# Fitting a minibinder to a Mogibacterium cell surface protein

The binder covered a patch of a Mogibacterium cell surface protein where several strands lay between helices and loops. This surface offered hydrophobic side chains, exposed backbone and two neighbouring arginines. All structures and binding changes described here were computed predictions, not experimental observations.

Target sequence: MLEDKIIQFCAPTLARIKIGSMFGYTYASQEVFKEELCTINRTLNRRGVNVVVLQDNGRRALLYVFRPEMLKKRLTECCVMELMHDFGYQNCNMAKALHRLRNRISMCGSFPHEVGIFLGYPVDDVAGFINHCGNNCKVCGQWKVYGDVEYAKNLFAKYKRCERIYMKRFKQNGDIAKLTVCA

Starting binder, 73 residues: MKLSKEAQKEFDRLKKAYFFYGFFIPLITEQQGEEFFNTPEGKQLKKEYEEVEKELDKFLKDNGITLKEFINN

Predicted structure:
């Protein structure tokens, strides 16, 4: 079920403590998947969360679950604009940035390094990953840390705790809307 | 690089498939762990990627294209 996977992998985004989350979703029926996608968006959009498809091969989809208000603010930060310029995100509003991201995933033979911006990773950590080609990080957690270690460790713990709480609450109630913090 | 219309369509199809699994498999690994690939679903996913790799290897040989050229184009 799409709802279960969103709770499992996107809890910090549903809790409004993370800009966005990505996960892979396997489906048996494209019609059922489209209905699931429509239904979840009607539920979550009211709380400021959008679910979009980045790639879909007819059986498996890459999904991006995010908060548009938070992403828009992120994309206008000067340091983010400078970093993203090198990847072809010049003069991008959010819709153009998402379109560009889809193209980047299709064109890049490896994980596009700027994806961390869309996931809410600290800008210094994304820049550090790019500059060091993924080597010599200070700490490895949910992402490779090159900047402020204490800040990153606090985020790792916060996201982990959020994931545990959401899984427990969802098993008890089964209502994703009640677990999704309003924008 | 100049390819026939038919070869260019195949190039584009293989690129999309290869890059899709190149993104999808590491993502699943991080989220569900290596143990996922011991399940029937995980074995099927790995088999799909292996099939794409075999098709790509043949296409590259038939057209005289290196993997590096394929990835960077």

The binder's first helix supplied most of the interface. Its Phe19 lay against target residues Ser106 to Gly109, and its Phe20 against target Gln55, Asn57 and Arg60. Binder Phe23 nestled among target Leu62, Ile105, Phe111 and Pro112, while binder Phe24 covered target Gly24, Arg60 and Leu62. From the third helix, binder Glu48 formed salt bridges with target Arg59 and Arg60.

Each candidate was made by editing the incumbent, the best binder so far, and was then compared with it. Edits were carried forward only when a candidate became the new incumbent.

## Along the binder's first helix

Arginine in place of Gly22 improved predicted binding. Neither residue held a steady contact with the target, although binder Ile71 now rested against target Gly109. Arginine favors a helix more than glycine does, so it may have steadied the binding helix, but the contacts did not settle the cause. This candidate became the incumbent.

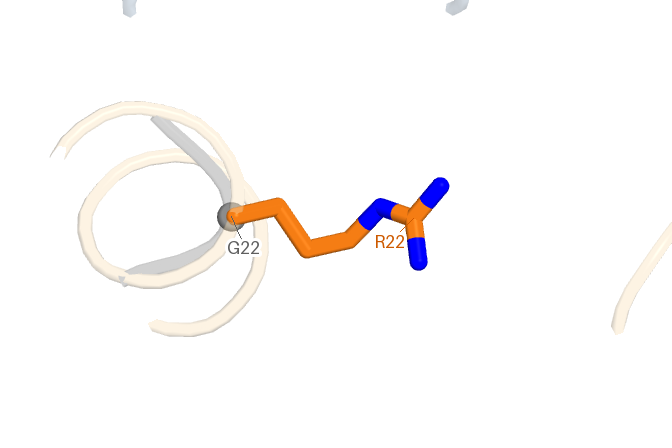
Arginine in place of binder Gly22, with the old residue gray and the new one orange; target residues, blue in close-ups, were too distant to be drawn here. Dashes in these pictures mark polar contacts in a single prediction; some don't hold up in repeat predictions, and the text doesn't count them.

Lysine in place of Glu30 was predicted to be roughly neutral for affinity. Glutamate had only grazed target Gln142, whereas lysine donated a hydrogen bond to its backbone. Meanwhile, binder Ile71 lost its contact with target Gly109. A new hydrogen bond need not bring a net gain, since both partners must give up bonds to water. The edit was not kept.

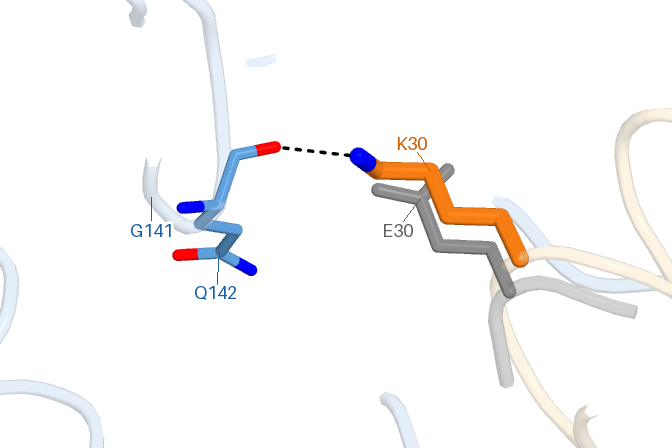
Lysine in place of binder Glu30, with target Gly141 and Gln142.

Isoleucine in place of Lys15, together with glutamate in place of Phe24, was predicted to make a poorer binder. Ile15 lost the lysine's faint contact with target Ser106 and Met107. Where phenylalanine had leaned on target Gly24 and Arg60, Glu24 hydrogen-bonded to the glycine's backbone and formed a salt bridge with the arginine. However, the binder shifted, and its Leu27, Ile28 and Gln31 came away from target Phe23, Gly24 and Phe9, respectively. The polar gains apparently failed to repay the lost packing, though neither edit could be blamed alone.

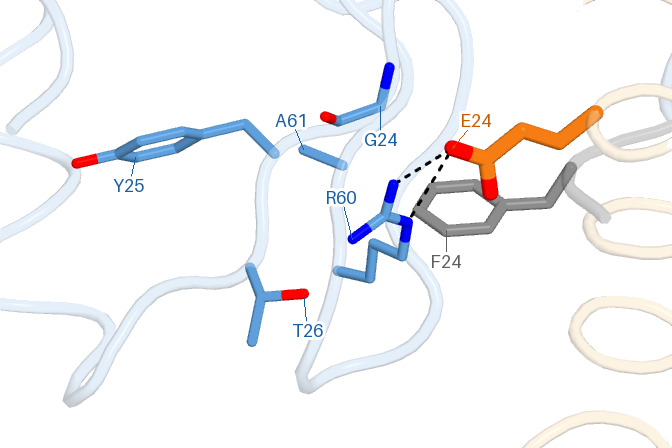
Glutamate in place of binder Phe24, with target Gly24, Tyr25, Thr26, Arg60 and Ala61.

## The target's arginine pair

Introducing valine in place of Glu48 greatly decreased predicted affinity. The glutamate had paired with target Arg59 and Arg60, and with valine the binder could no longer be placed reliably. Short and nonpolar, valine probably had nothing to offer these charged side chains.

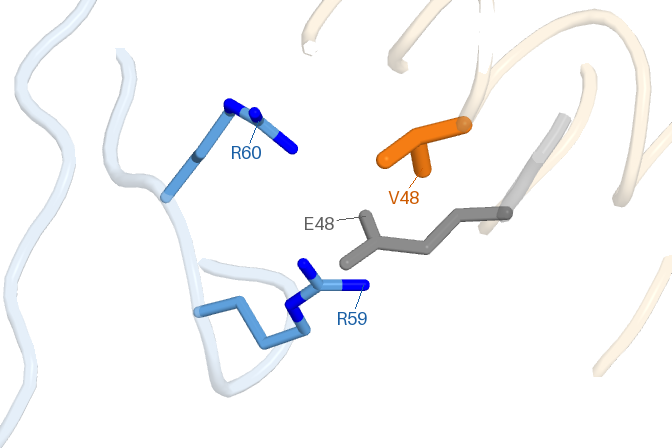
Valine in place of binder Glu48, with target Arg59 and Arg60.

Glutamine in place of Glu48 was expected to lose to the incumbent on binding by a wide margin. Again, no trustworthy bound arrangement emerged. Glutamine has nearly the shape of glutamate without the charge, which suggested that the salt bridges mattered when the rest of the binder stayed unchanged.

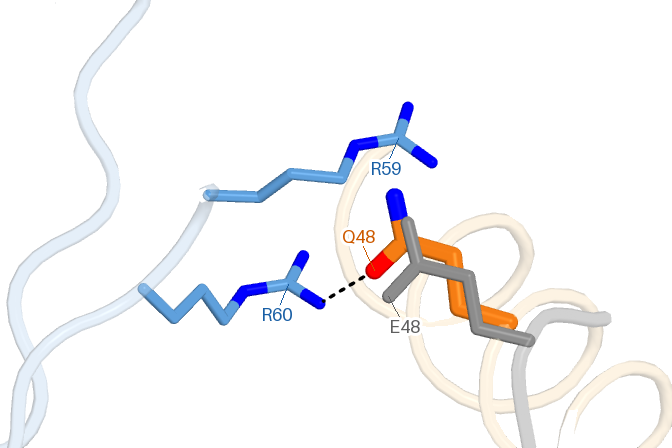
Glutamine in place of binder Glu48, with target Arg59 and Arg60.

For tyrosine in place of Phe24 combined with glutamine in place of Glu48, the computed verdict was little change in binding. In a shifted pose, binder Gln48 lay against target Arg59 and hydrogen-bonded to Arg60, replacing the salt bridges. Binder Tyr24 left target Arg60, touched target Phe23, Gly24 and Leu62, and bonded to the Gly24 backbone. Binder Phe20 and Pro26 gained packing, while Phe19, Leu27 and Ile28 lost some.

Only the tyrosine distinguished this candidate from the previous one, so it appeared to compensate for the missing charge. An edit's cost can thus depend on its company. The incumbent stayed.

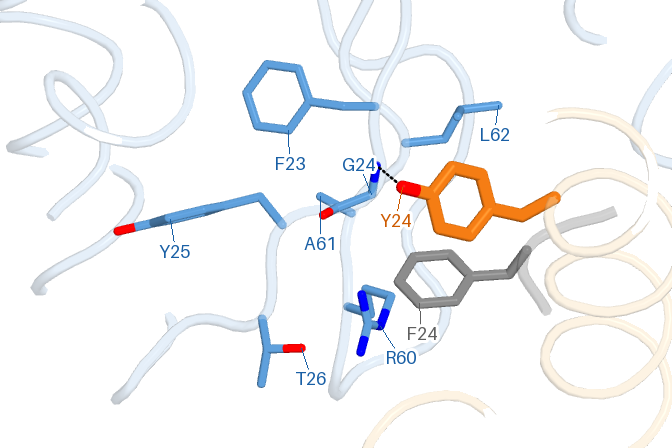
Tyrosine in place of binder Phe24, with target residues including Phe23, Gly24, Arg60 and Leu62.

## The flanks at target Gly109 and Phe9

With leucine in place of Phe19, predicted binding deteriorated. The ring had rested on target Met107, Cys108 and Gly109, a stretch that leucine merely brushed. Binder Arg22 gained a bond to the target Gly109 backbone and binder Leu27 traded target Phe23 for Met22, but binder Phe24 and Ile28 lost packing. Hydrophobicity alone seemed insufficient here without a close fit.

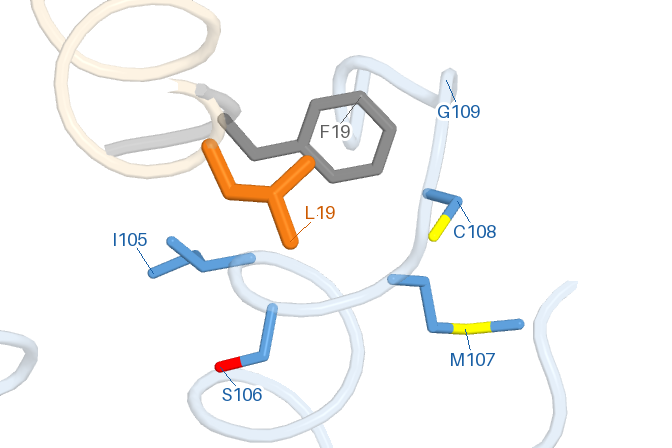
Leucine in place of binder Phe19, with target Ile105 through Gly109.

Glutamate in place of Gln32 was predicted to enhance affinity. The glutamine had lain against target Phe9, whereas glutamate formed a salt bridge with nearby target Lys5. Binder Gln31 also moved its hydrogen bond from the backbone of target Met22 to that of Gly24. Because the edit added charge with little change in size, pairing with the lysine was the likeliest explanation. Glu32 joined Arg22 in the incumbent.

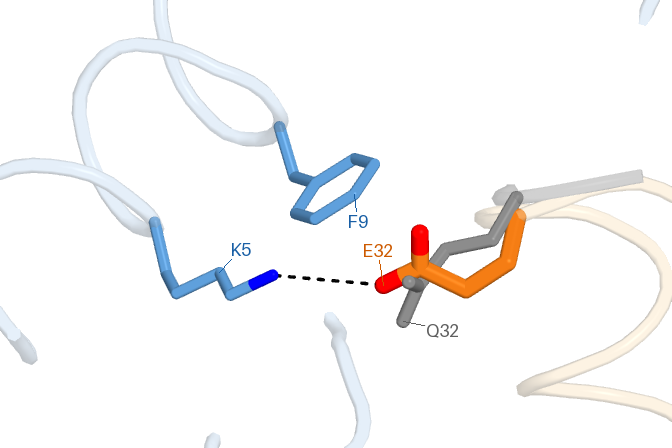
Glutamate in place of binder Gln32, with target Lys5 and Phe9.

Tyrosine in place of Phe24, with asparagine in place of Gln31, was predicted to make a better binder. Tyr24 kept the ring's contacts with target Gly24 and Arg60, gave up Leu62, and added a hydrogen bond to the backbone of target Tyr25. The shorter Asn31 stayed against target Phe9 and bonded to the backbone of target Met22 instead of Gly24. Binder Glu32 also settled against Phe9. Both new side chains plausibly suited the exposed strand backbone, but their contributions could not be separated. Both were carried forward.

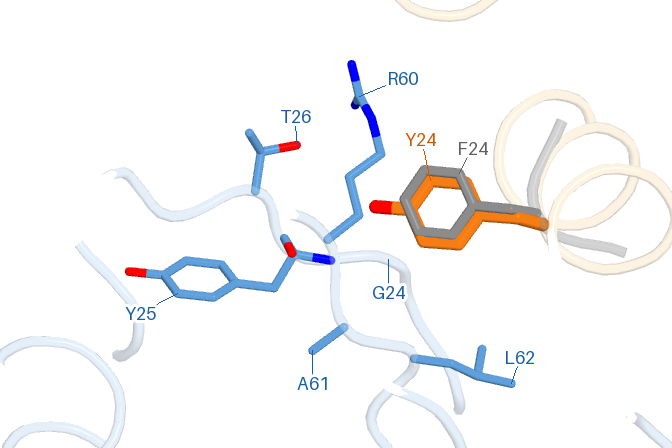
Tyrosine in place of binder Phe24, with target residues including Gly24, Tyr25, Arg60 and Leu62.

Introducing threonine in place of Phe19 and methionine in place of Arg22 left predicted affinity about unchanged. The ring had spanned target Ser106 to Gly109, whereas Thr19 touched only Ser106 but bonded to its backbone. Met22 replaced the arginine's hydrogen bond to target Gly109 with packing, and binder Lys15 reached target Met107. These gains may have balanced the loss of the ring. Neither edit was kept.

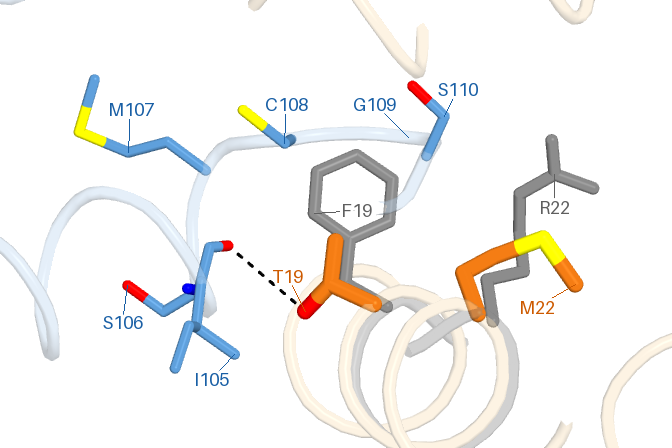
Threonine in place of binder Phe19 and methionine in place of binder Arg22, with target Ile105 through Ser110.

## The strands and their neighbouring hydrophobic patch

Asparagine in place of Phe20, with tyrosine in place of Arg22, lost heavily to the incumbent on predicted binding. Phe20 had covered target Gln55, Asn57 and Arg60, and Arg22 had bonded to the target Gly109 backbone. The candidate's placement was too uncertain to reveal new contacts. Losing a broad ring, crowding the target loop, or both could have been responsible.

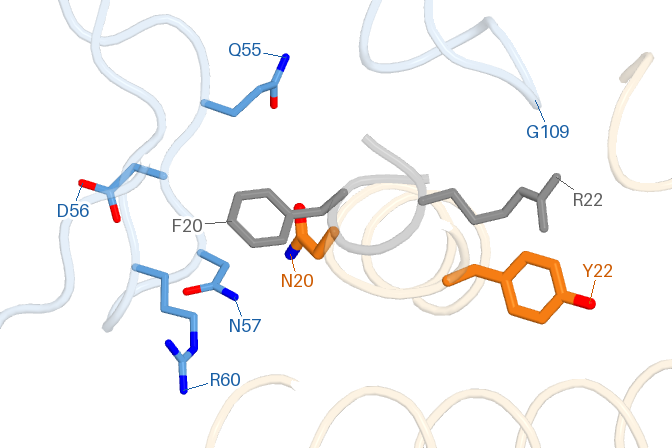
Asparagine in place of binder Phe20 and tyrosine in place of binder Arg22, laid onto the earlier design's pose, with target Gln55, Asp56, Asn57, Arg60 and Gly109.

Asparagine in place of Phe23, with proline in place of Leu27, was computed to be detrimental. Asn23 bonded to the backbones of target Ile105 and Cys108 and still touched Ile105 and Phe111, but lacked the ring's reach to Leu62, Pro112 and Val115. Pro27 kept target Met22 and exchanged target Phe23 for Leu62 and Phe111. Despite some gains elsewhere, the links from binder Tyr21 to target Asn57 and from binder Glu32 to target Lys5 disappeared. Poorer hydrophobic filling and proline's tendency to bend helices were both plausible causes.

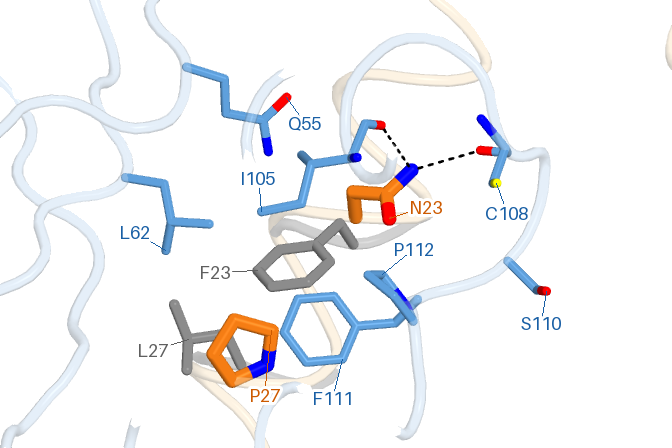
Asparagine in place of binder Phe23 and proline in place of binder Leu27, with target residues including Leu62, Ile105, Cys108, Phe111 and Pro112.

With methionine in place of Asn31, modelled binding deteriorated sharply. Asparagine had touched target Phe9 and bonded to the Met22 backbone, while methionine only skimmed target Met22, Tyr121 and Gln142. Binder Tyr24 moved its hydrogen bond from target Tyr25 to Gly24, and binder Phe19 lost part of its packing. Unlike asparagine or glutamine, methionine has no side-chain hydrogen bond donor, which probably made it a poor partner for this backbone.

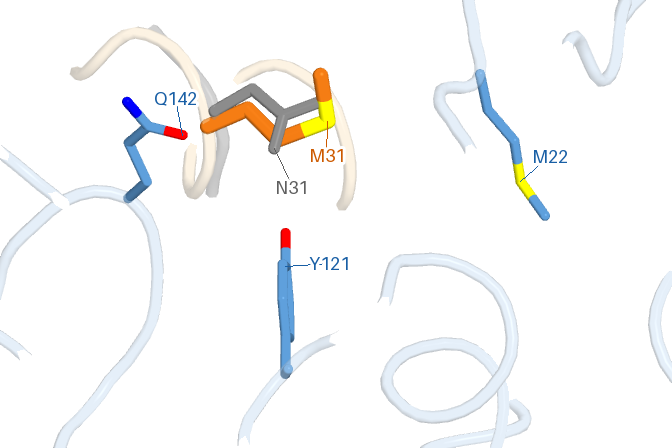
Methionine in place of binder Asn31, with the old binder laid onto the new pose beside target Met22, Tyr121 and Gln142.

Introducing tyrosine in place of Phe19 and tryptophan in place of Leu27 greatly reduced predicted affinity. Phe19 had fitted against target Ser106 to Gly109, and Leu27 against target Met22 and Phe23, but the candidate found no dependable position. Both edits added bulk, so crowding at either site was a reasonable but unconfirmed explanation.

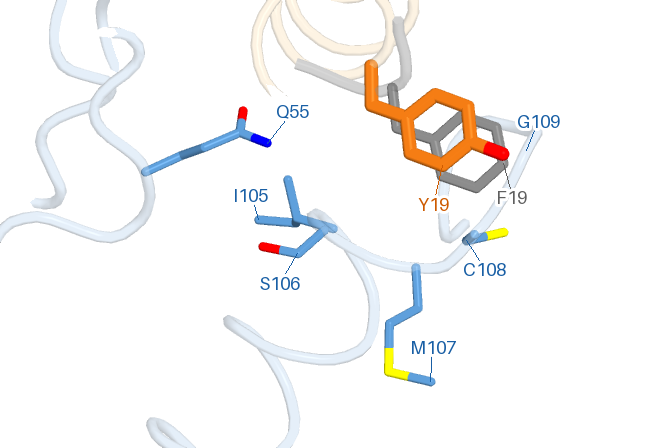
Tyrosine in place of binder Phe19, with target Gln55 and Ile105 through Gly109.

## Around target Gln142 and Asn57

Threonine in place of Ile28, with lysine in place of Glu30, was expected to beat the incumbent on binding. Isoleucine had only grazed target Gly24, and threonine made no lasting contact. Lys30 again turned a faint touch on target Gln142 into a backbone hydrogen bond. Since that lysine had been neutral in an earlier incumbent, the gain could have come from threonine, the combination or the changed surroundings. Both edits entered the incumbent.

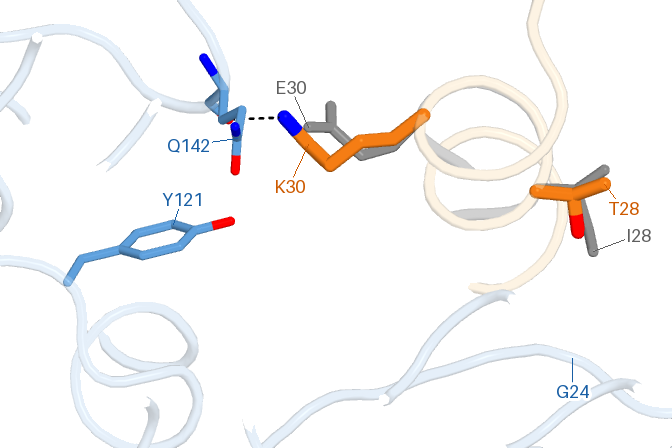
Lysine in place of binder Glu30 and threonine in place of binder Ile28, with target Gly24, Tyr121 and Gln142.

Phenylalanine in place of Tyr49 was essentially inconsequential for computed binding. Neither ring at this third-helix position engaged the target steadily, so removing the hydroxyl presumably changed little at the interface. The incumbent stayed.

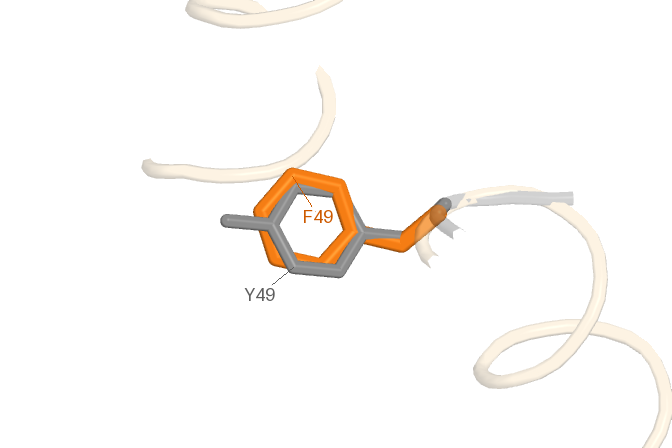
Phenylalanine in place of binder Tyr49, with no target residue near enough to be drawn.

With glutamate in place of Tyr21 and leucine in place of Glu41, predicted binding fell steeply. Glu21 exchanged the tyrosine's hydrogen bond to target Asn57 for a salt bridge with target Arg60. Leu41 rested on target Thr26, whereas Glu41 had lightly touched Arg60. These seemingly favorable contacts did not explain the drop. The lost Asn57 bond may have mattered, but neither edit was tried alone.

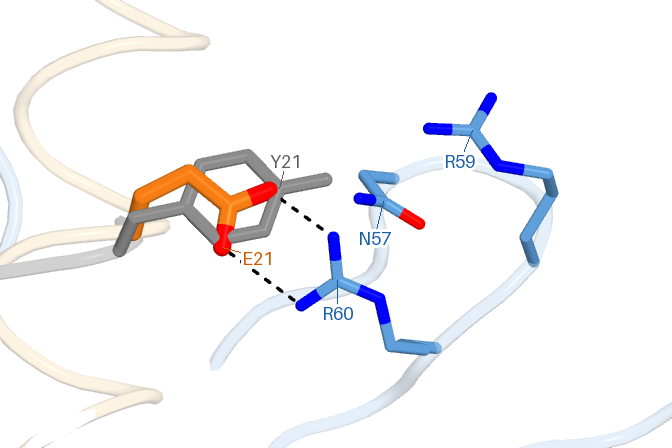
Glutamate in place of binder Tyr21, with target Asn57, Arg59 and Arg60.

## The whole interface

The best design carried Arg22, Tyr24, Thr28, Lys30, Asn31 and Glu32. It was predicted to bind far better than the starting binder, and its interface was modelled with confidence.

Final binder: MKLSKEAQKEFDRLKKAYFFYRFYIPLTTKNEGEEFFNTPEGKQLKKEYEEVEKELDKFLKDNGITLKEFINN

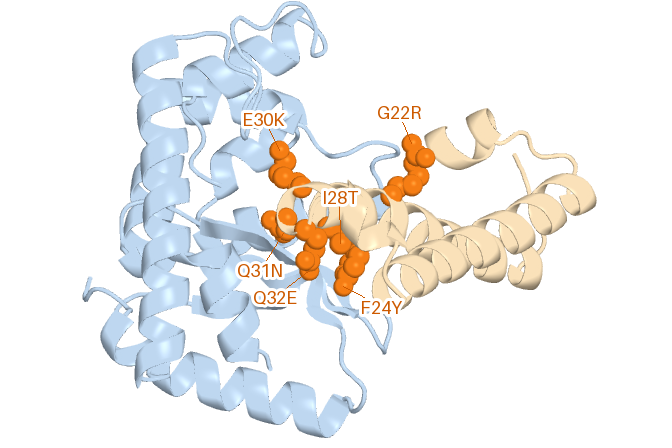
The final complex, with the target pale blue, the binder pale orange and the side chains that differed from the start as orange spheres.

The predictions favored a helix with a closely fitted hydrophobic face. Binder Phe23 filled the patch around target Leu62, Ile105 and Phe111, supported by binder Phe19, Phe20 and Leu27. Around that face, they favored hydrogen bond donors near exposed backbone: binder Arg22, Tyr24, Lys30 and Asn31 reached target Gly109, Tyr25, Gln142 and Met22, respectively. Binder Tyr21 retained its bond to target Asn57. Acidic side chains were favored at binder position 32, facing target Lys5, and at position 48, facing target Arg59 and Arg60.

The predictions disfavored leucine at binder position 19, methionine at 31 and an uncharged residue at 48, although glutamine there was tolerated alongside Tyr24. Paired edits argued more tentatively against small polar residues at 20 or 23, proline at 27, added bulk at 19 and 27, and glutamate at 21 or 24. Overall, they favored new polar contacts that left the surrounding packing and hydrogen bonding largely intact.